Student: What surface does this nanobody cover on its target, a NUDIX domain-containing protein from Clostridium?

Target: MAKRRSKEVRVLSKLRARAIIPYEECILLIHRIREEQGAKLDYYVFPGGGVEDGENEEQCVIREVYEELGIDIKVCREIYRLRNNGEVEIFFLAEYIGGEIGTGNGAEFLCKDNGVYIPTIVPINKLKDIPLIDVVRDTLVSDLYRYKRFDCIKKREL

Starting nanobody: QVQLQESGGGLVQAGGSLRLSCAASGSLGSQELRGWYRQAPGKQRELVAAIVPWGKGHYANSVKGRFTISRDNAANTVYLQMNSLKPEDTAVYYCNVRQNIEAAEEVAYWGQGTQVTVSS

Predicted starting complex, target first:
């Protein structure tokens, strides 16, 4: 069966790339606030997304972070890998190297039907108090307690 | 690539209960939103309940306290427990999975729908 690409329809990648971006004693996240027809949704996500045709995982996360946060990053290395029902999600440690946090020009920064995207600086000691994917959050907090520094965290498969 | 199979709809008297199930197959990410929407004849589809990975459920005001969304990650299944049903809950209920929820270009998958009819 032929692969479809008509009218900007994107075939979902089985590979996703996310960034863990330290900023002082914090990390950079996206705070999502959505209201859909009488329900309010409030959660946090790591910046990133699906790998597209013509790019690798590192290129993907650089592109997504720029679109979502308006900043430039240097990808340092993979530190976590999740496998979930045939999909692989890679979490890269990344270094903030330029741009102003919250100045992205993607559609995410406009008020739209999908709600708002709020680039957010979250202190590491507050991570357990927010609705964020817990296996990655909890592992990161534990690894920072154990290894003391982001650059000392050992790669894990979660 | 994600396929959704709904079950559990039917006819029930007001005050009764139903439990809807949605089994998902195919490739799924770890940061996705799963939910239930409903659509009554002549009305727009509306969100009923949604749940993020390892998060608490979120509900439309009209169903708070009566409906509970939950998930079983091992079975890749999302449930909607509907208690104290009212005639105005009558609708086709659709299971939904949204991936890439941090981006404006999130992708949504929908089930075929299951009819829930609440008689007075």
């Amino acid at each position: 069966m032929a692969k479809r690409r008509s009218k900007e329809v994107r075939v979902l990648s089985k590979l996703r790339a996310r960034a863990i971006i330290p900023y002082e004693e914090c990390i950079l996240l996206i705070h999502r606030i959505r209201e859909e027809q009488g329900a309010k949704l409030d959660y946090y996500v790591f910046p990133g997304g699906g790998v597209e045709d013509g790019e690798n995982e590192e290129q993907c996360v650089i592109r997504e972070v720029y679109e979502e946060l308006g900043i430039d990053i240097k990808v340092c290395r993979e530190i976590y890998r999740l496998r979930n029902n045939g999909e692989v999600e890679i979490f890269f440690l990344a270094e903030y190297i330029g741009g102003e946090i919250g100045t992205g020009n993607g559609a995410e920064f406009l008020c739209k039907d999908n709600g708002v995207y709020i680039p957010t600086i979250v202190p590491i000691n507050k991570l357990k108090d927010i609705p964020l994917i817990d296996v990655v959050r909890d592992t990161l907090v534990s690894d920072l307690y154990r290894y003391k520094r982001f650059d000392c965290i050992k790669k894990r498969e979660l | 690539q994600v396929q959704l199979q709904e079950s559990g709809g039917g006819l029930v008297q007001a005050g009764g209960s139903l439990r809807l199930s949605c089994a998902a197959s195919g490739s799924l990410g770890s940061q996705e939103l799963r939910g239930w929407y409903r659509q009554a004849p002549g009305k727009q589809r509306e969100l009923v309940a949604a749940i993020v990975p390892w998060g608490k459920g979120h509900y439309a005001n009209s169903v708070k306290g009566r409906f509970t969304i939950s998930r079983d990650n091992a079975a890749n299944t999302v449930y909607l427990q509907m208690n104290s049903l009212k005639p105005e809950d009558t609708a086709v209920y659709y299971c939904n999975v949204r991936q890439n929820i941090e981006a404006a270009e999130e992708v949504a998958y929908w089930g075929q729908g299951t009819q829930v009819t609440v008689s007075s």

Tutor: It lies mostly across strands, where the target presents basic R16, R18, R32 and R34, acidic E36, E87 and E89, and hydrophobic L41, Y43 and V45. All structures and outcomes here are predictions, not measurements. Numbering runs sequentially along each chain and follows no antibody scheme.

Student: What does R98L/N100E in the binder's CDR3 do?

Tutor: It is predicted to weaken binding. R98 originally forms a salt bridge with target E36, although near positive R34, while N100 only grazes the target. Leucine cannot keep that bridge, a possible cost, but the variant has no reliable pose to inspect.

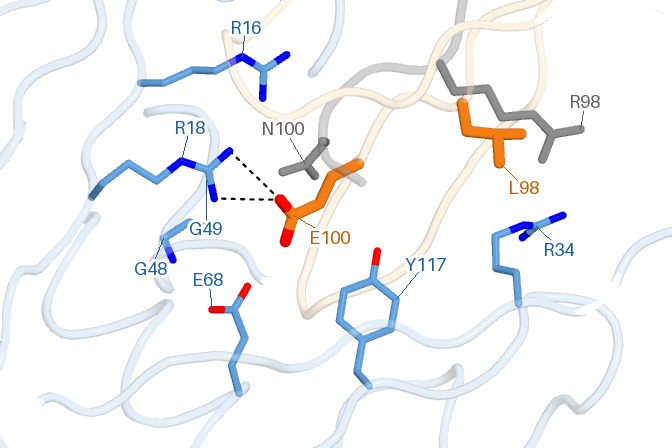
R98L/N100E is shown near target R16, R18 and R34, with old side chains gray, new ones orange and target residues blue. Here and below, any dashes link polar atoms that lie close in one sampled model; the text follows the consensus of the predictions, so the two can differ.

Student: And S30N/I101F?

Tutor: Computed binding drops sharply against the start. S30 in CDR1 hydrogen-bonds to target E89, and I101 in CDR3 rests against target Y43 and V45. Larger side chains may fit poorly, though the variant cannot be placed with confidence.

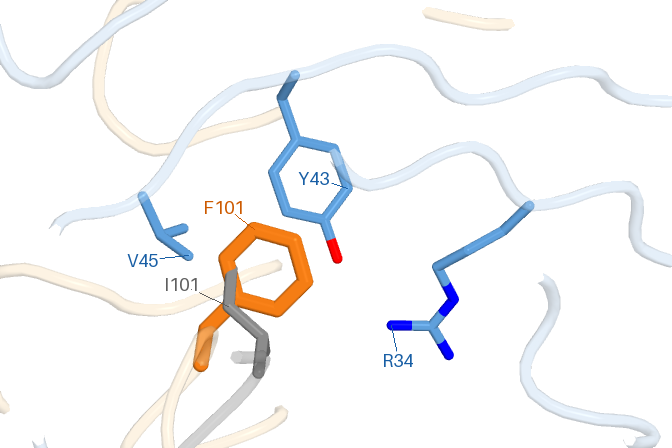
I101F is overlaid on the earlier pose beside target R34, Y43 and V45.

Student: What about L28G/H58G, in CDR1 and CDR2?

Tutor: It far outperforms the start in silico and becomes the incumbent, the basis for subsequent variants. Position 28 stays marginal, while G58 gives up histidine's contact with target L41 and hydrogen bond to the K40 backbone. Neighboring Y59 gains a backbone-to-backbone bond with target A39, as framework R45 loses its bond to target Q37. Removing bulk may let the binder settle differently, but neither mutation can be credited alone.

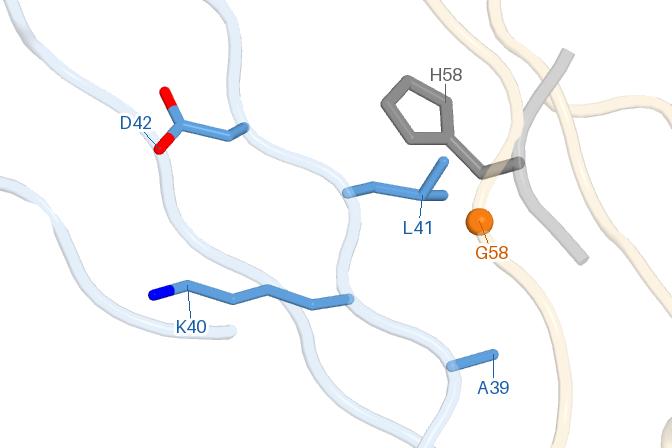
H58G appears with target A39, K40 and L41.

Student: How does Q31V/I101N compare?

Tutor: It underperforms the incumbent in silico. There, Q31 lies against target R16 and R18, and I101 against target Y43. Neither replacement holds a stable contact, suggesting valine lacks the reach or asparagine the hydrophobic surface.

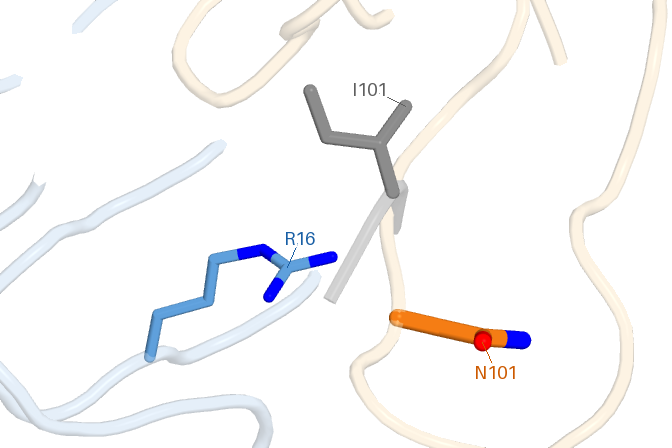
I101N is shown near target R16, with the old binder overlaid on the new pose.

Student: What happens with G29S/A103S?

Tutor: Computed binding goes up, and both serines join the incumbent. Where glycine hardly engages, S29 meets target R16 and hydrogen-bonds to R18 and E89, plausibly because a hydroxyl can both accept and donate. In CDR3, previously peripheral position 103 gains a backbone bond to target Y117. Either mutation could be responsible.

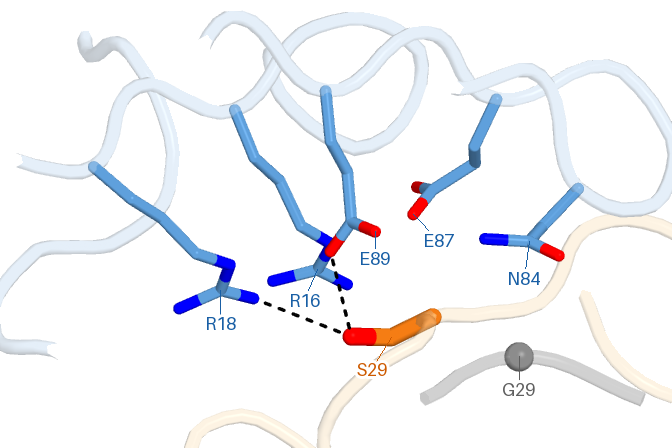
G29S sits among target R16, R18, E87 and E89.

Student: And G28R/Y59R?

Tutor: This is predicted to be harmful. R59 preserves the backbone bond to target A39, and R28, like glycine, only skims the surface, forming no salt bridge with target E87. Framework K64 loses its bond to target G38, but E102 gains one to target G49, so the contacts offer no clear explanation.

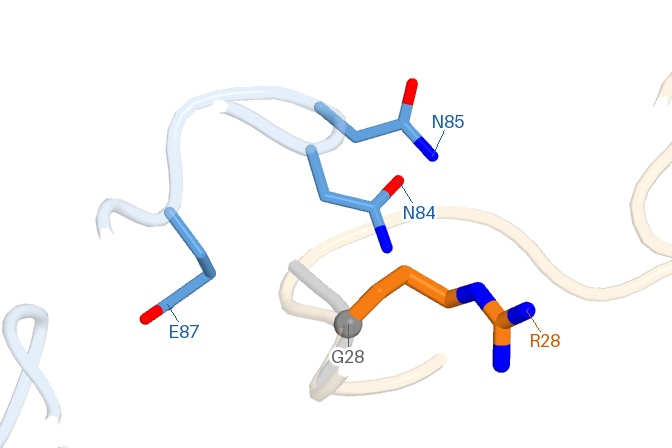
G28R appears beside target N84, N85 and E87.

Student: What about G26D/S29Y, both in CDR1?

Tutor: Computed binding goes down. D26 touches target N85 but lacks glycine's backbone bond to it. Y29 loses serine's hydrogen bonds to target R18 and E89, perhaps because the ring cannot fit where a small hydroxyl does.

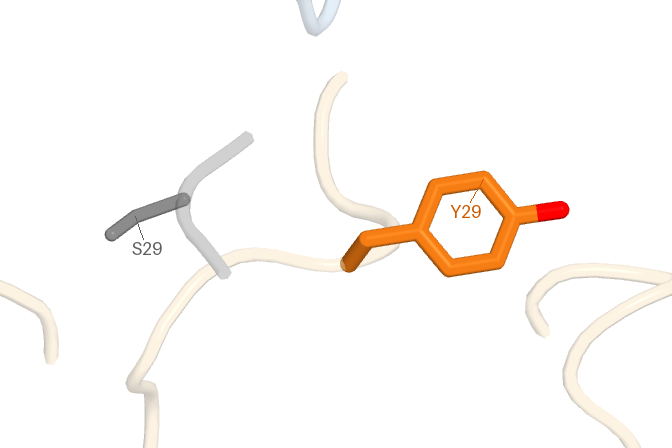
S29Y is shown with the old binder overlaid on the new pose.

Student: How does G28I/E106D fare?

Tutor: It is predicted to be strongly deleterious. I28 remains marginal. In CDR3, E106 forms salt bridges with target R32 and R34 and leans on N114, whereas D106 has no lasting contact. Aspartate keeps the charge but is one carbon shorter, so reach may matter.

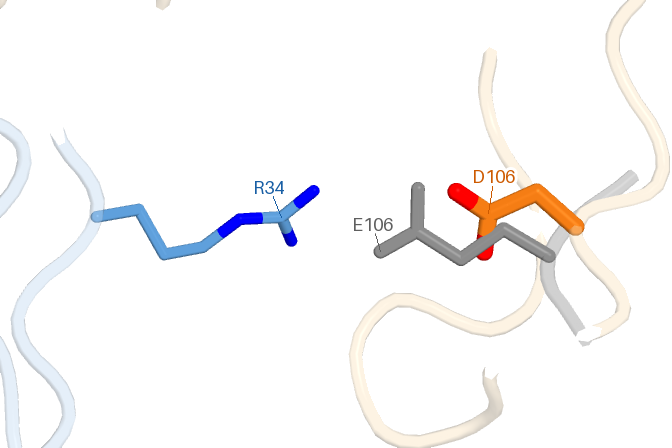
E106D appears near target R34, with the old binder overlaid on the new pose.

Student: And Q99N/V107E in CDR3?

Tutor: Computed binding falls steeply. Q99 hydrogen-bonds to target R16, which the shorter asparagine apparently cannot reach. Position 107 makes no consistent contact either way, though its new charge could still contribute. S29 also loses its hold on target R16 and R18.

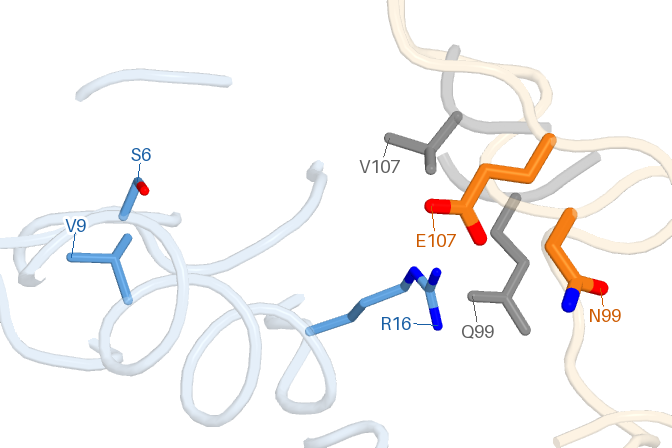
Q99N/V107E is drawn with target S6, V9 and R16.

Student: What does K56V/N100E do?

Tutor: It is predicted to weaken binding greatly. In CDR2, V56 gains contact with target P131, where lysine merely brushes target L41. N100 hydrogen-bonds to target R16, but E100 does so through its backbone, with no salt bridge. The loss of S29's bonds to target R18 and E89 may outweigh the added packing.

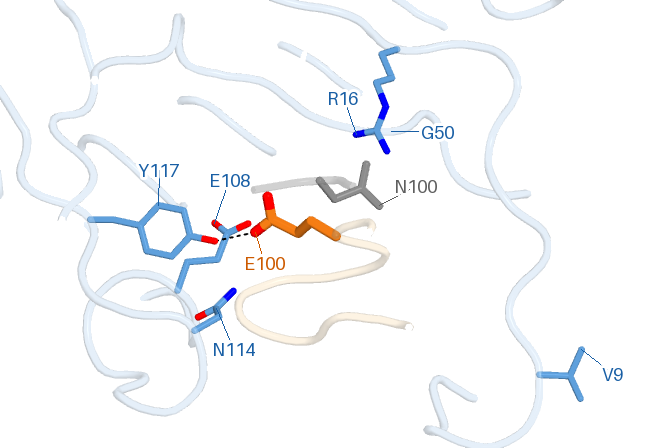
N100E is shown with target R16, G50, E108 and Y117.

Student: What about G28I/I101N?

Tutor: It underperforms badly in silico. I28 gains a backbone bond to target N84, but N101 loses isoleucine's packing against target Y43 and V45 and its backbone bond to R32. A polar amide probably suits that hydrophobic patch poorly.

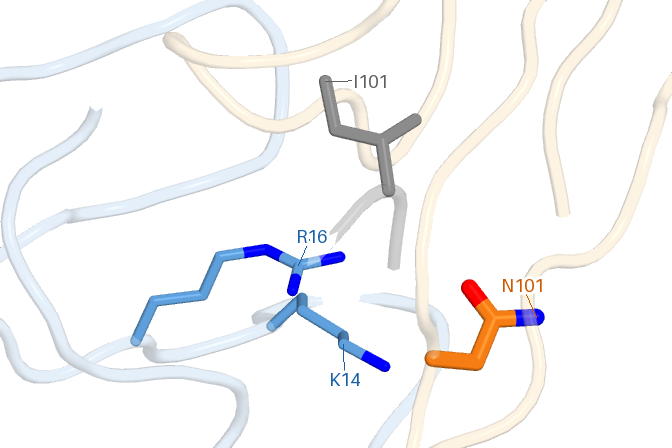
I101N appears near target K14 and R16, with the old binder overlaid on the new pose.

Student: And N100E/E106D together?

Tutor: The pair is predicted to be very harmful. The pose shifts, and E100 takes up salt bridges with target R32 and R34, while D106 keeps only R34. S29 loses its bonds to target R18 and E89, so the new charge pairs may come at CDR1's expense.

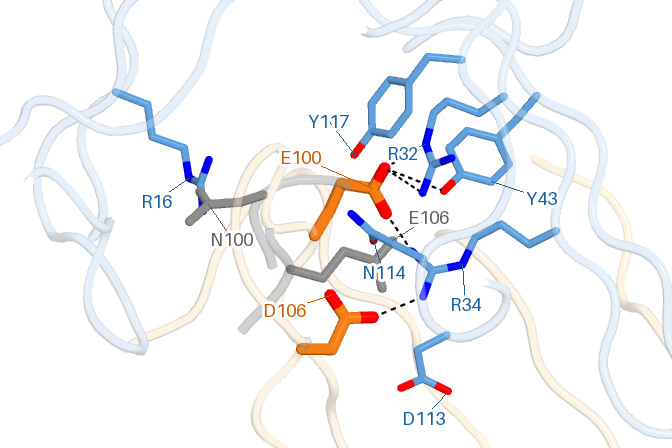
N100E/E106D is drawn with target R16, R32, R34 and Y43.

Student: How about K56V/E106D?

Tutor: Computed binding is far lower. No trustworthy pose emerges. Since K56 scarcely meets the target, disruption of E106's salt bridges is the likelier cause, though that is an inference.

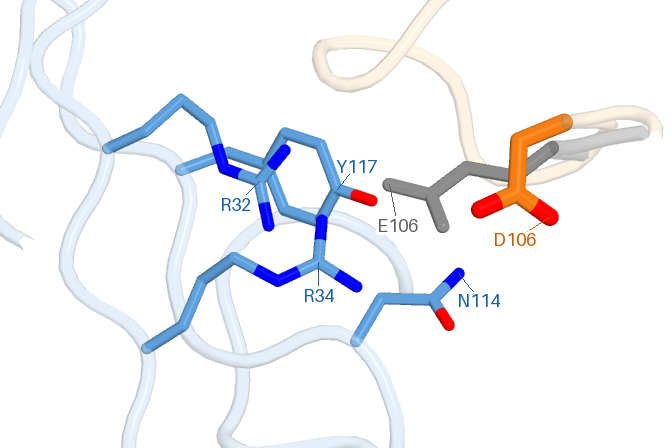
E106D is overlaid on the earlier pose beside target R32, R34 and N114.

Student: What happens with A104S/E105G in CDR3?

Tutor: It is predicted to be deleterious. A104 nestles against target Y117, and its backbone bonds to N114 and Y117; S104 only grazes N114. Position 105 has no regular partner before or after. Added polarity or glycine's flexibility might unsettle this stretch.

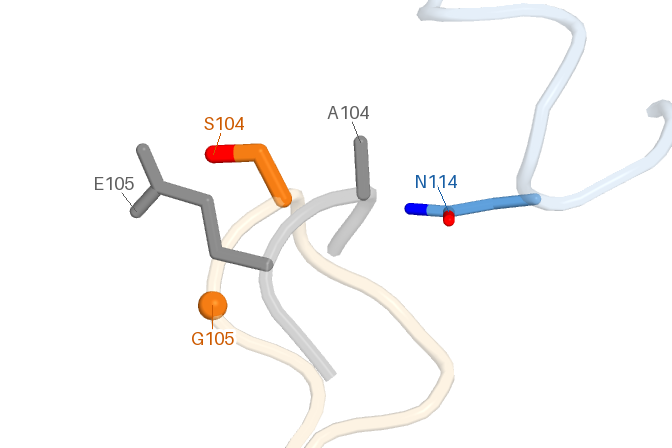
A104S/E105G appears near target N114, with the old binder overlaid on the new pose.

Student: And G28I/E106I?

Tutor: Computed binding goes down a long way. G28 has little contact to lose, whereas isoleucine at 106 cannot form glutamate's salt bridges with target R32 and R34. That is a plausible cause, but the variant's placement is too uncertain to confirm it.

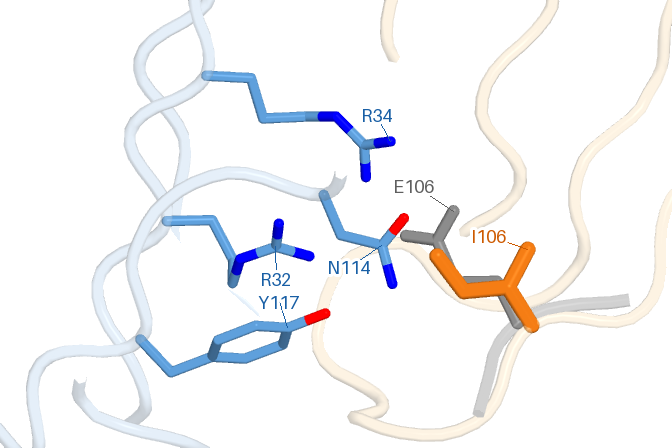
E106I is overlaid on the earlier pose near target R32, R34 and N114.

Student: What does W54T/E106Q do?

Tutor: It is predicted to weaken binding markedly. In CDR2, W54 covers target P131, L132 and I133 and hydrogen-bonds to the backbones of Y44 and P131. The smaller threonine retains only packing with P131 and L132. Q106 still touches target N114 but loses the salt bridges, suggesting length without charge is insufficient. Either loss could matter.

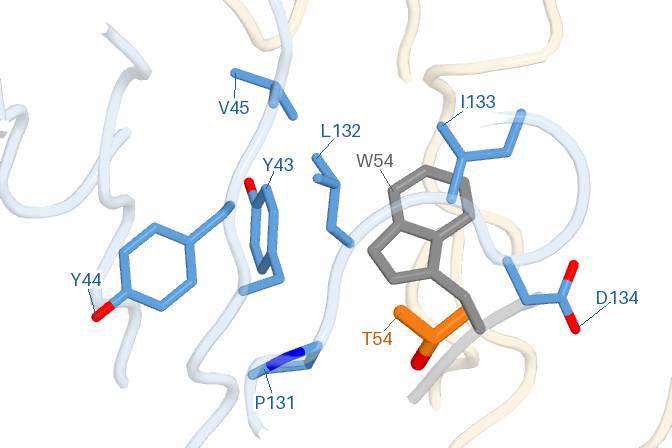
W54T is shown with target Y44, P131, L132 and I133.

Student: How does Q31S/E106H compare?

Tutor: It underperforms by a wide margin in silico. In the incumbent, Q31 fits against target R18, V45 and F46 and bonds to the F46 backbone. In a shifted pose, S31 instead meets target R16 and bonds to R18, while H106 finds no stable partner. Serine presumably lacks the reach, and histidine the negative charge.

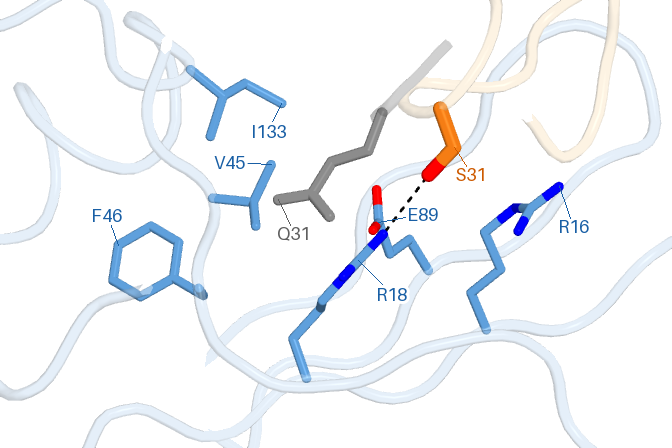
Q31S appears with target R16, R18, V45 and F46.

Student: And E105G/E106T?

Tutor: This is predicted to be highly deleterious. E105 has no persistent target contact, but short, neutral threonine cannot replace E106's salt bridges. Without a dependable pose, that explanation remains tentative.

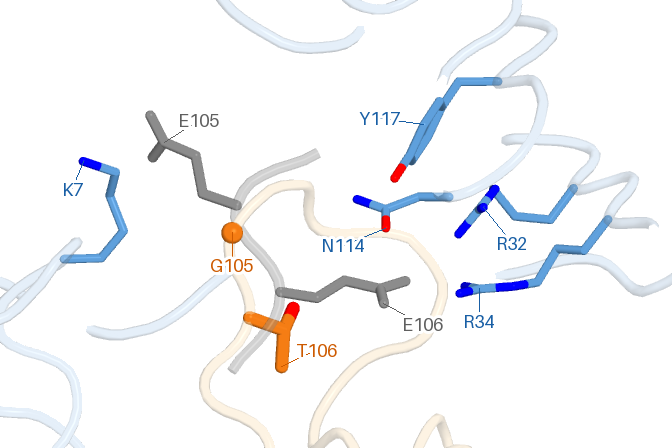
E105G/E106T is overlaid on the earlier pose near target R32, R34 and N114.

Student: Which design is best overall?

Tutor: The incumbent carrying L28G/G29S/H58G/A103S. It far outperforms the start in silico, with moderate confidence in its modelled interface.

Its sequence: QVQLQESGGGLVQAGGSLRLSCAASGSGSSQELRGWYRQAPGKQRELVAAIVPWGKGGYANSVKGRFTISRDNAANTVYLQMNSLKPEDTAVYYCNVRQNIESAEEVAYWGQGTQVTVSS

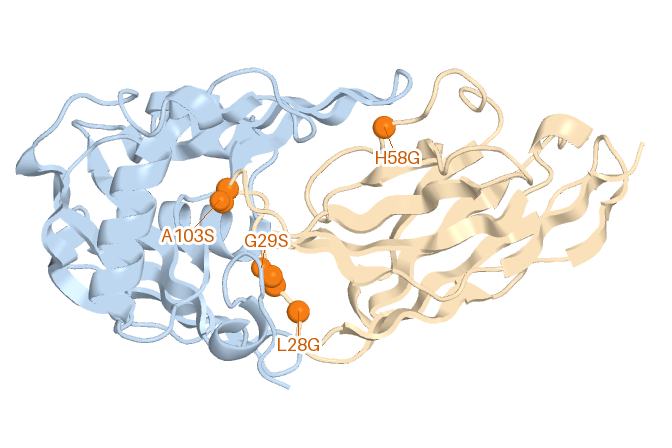
The whole complex shows the target in pale blue and the binder in pale orange, with side chains that differ from the start as orange spheres.

Student: So what does this target want from a binder?

Tutor: Mutations come in pairs here, so preferences at single positions are inferred. The predictions most consistently favor glutamate at 106, with the charge and length to bridge target R32 and R34. They favor hydrophobic I101 against target Y43 and V45, large aromatic W54 over the target's P131 loop, and small A104 against target Y117.

The polar contacts favor a small hydroxyl at 29 for target R18 and E89, with S30 alongside, Q31 reaching the target's F46 backbone, and neutral amides Q99 and N100 for target R16. Glycines at 28 and 58 are favored together, despite making little contact.

The predictions argue against bulk at 28 through 30, shorter side chains at 31 or 99, glutamate at 100, asparagine or phenylalanine at 101, and shortening or neutralizing E106.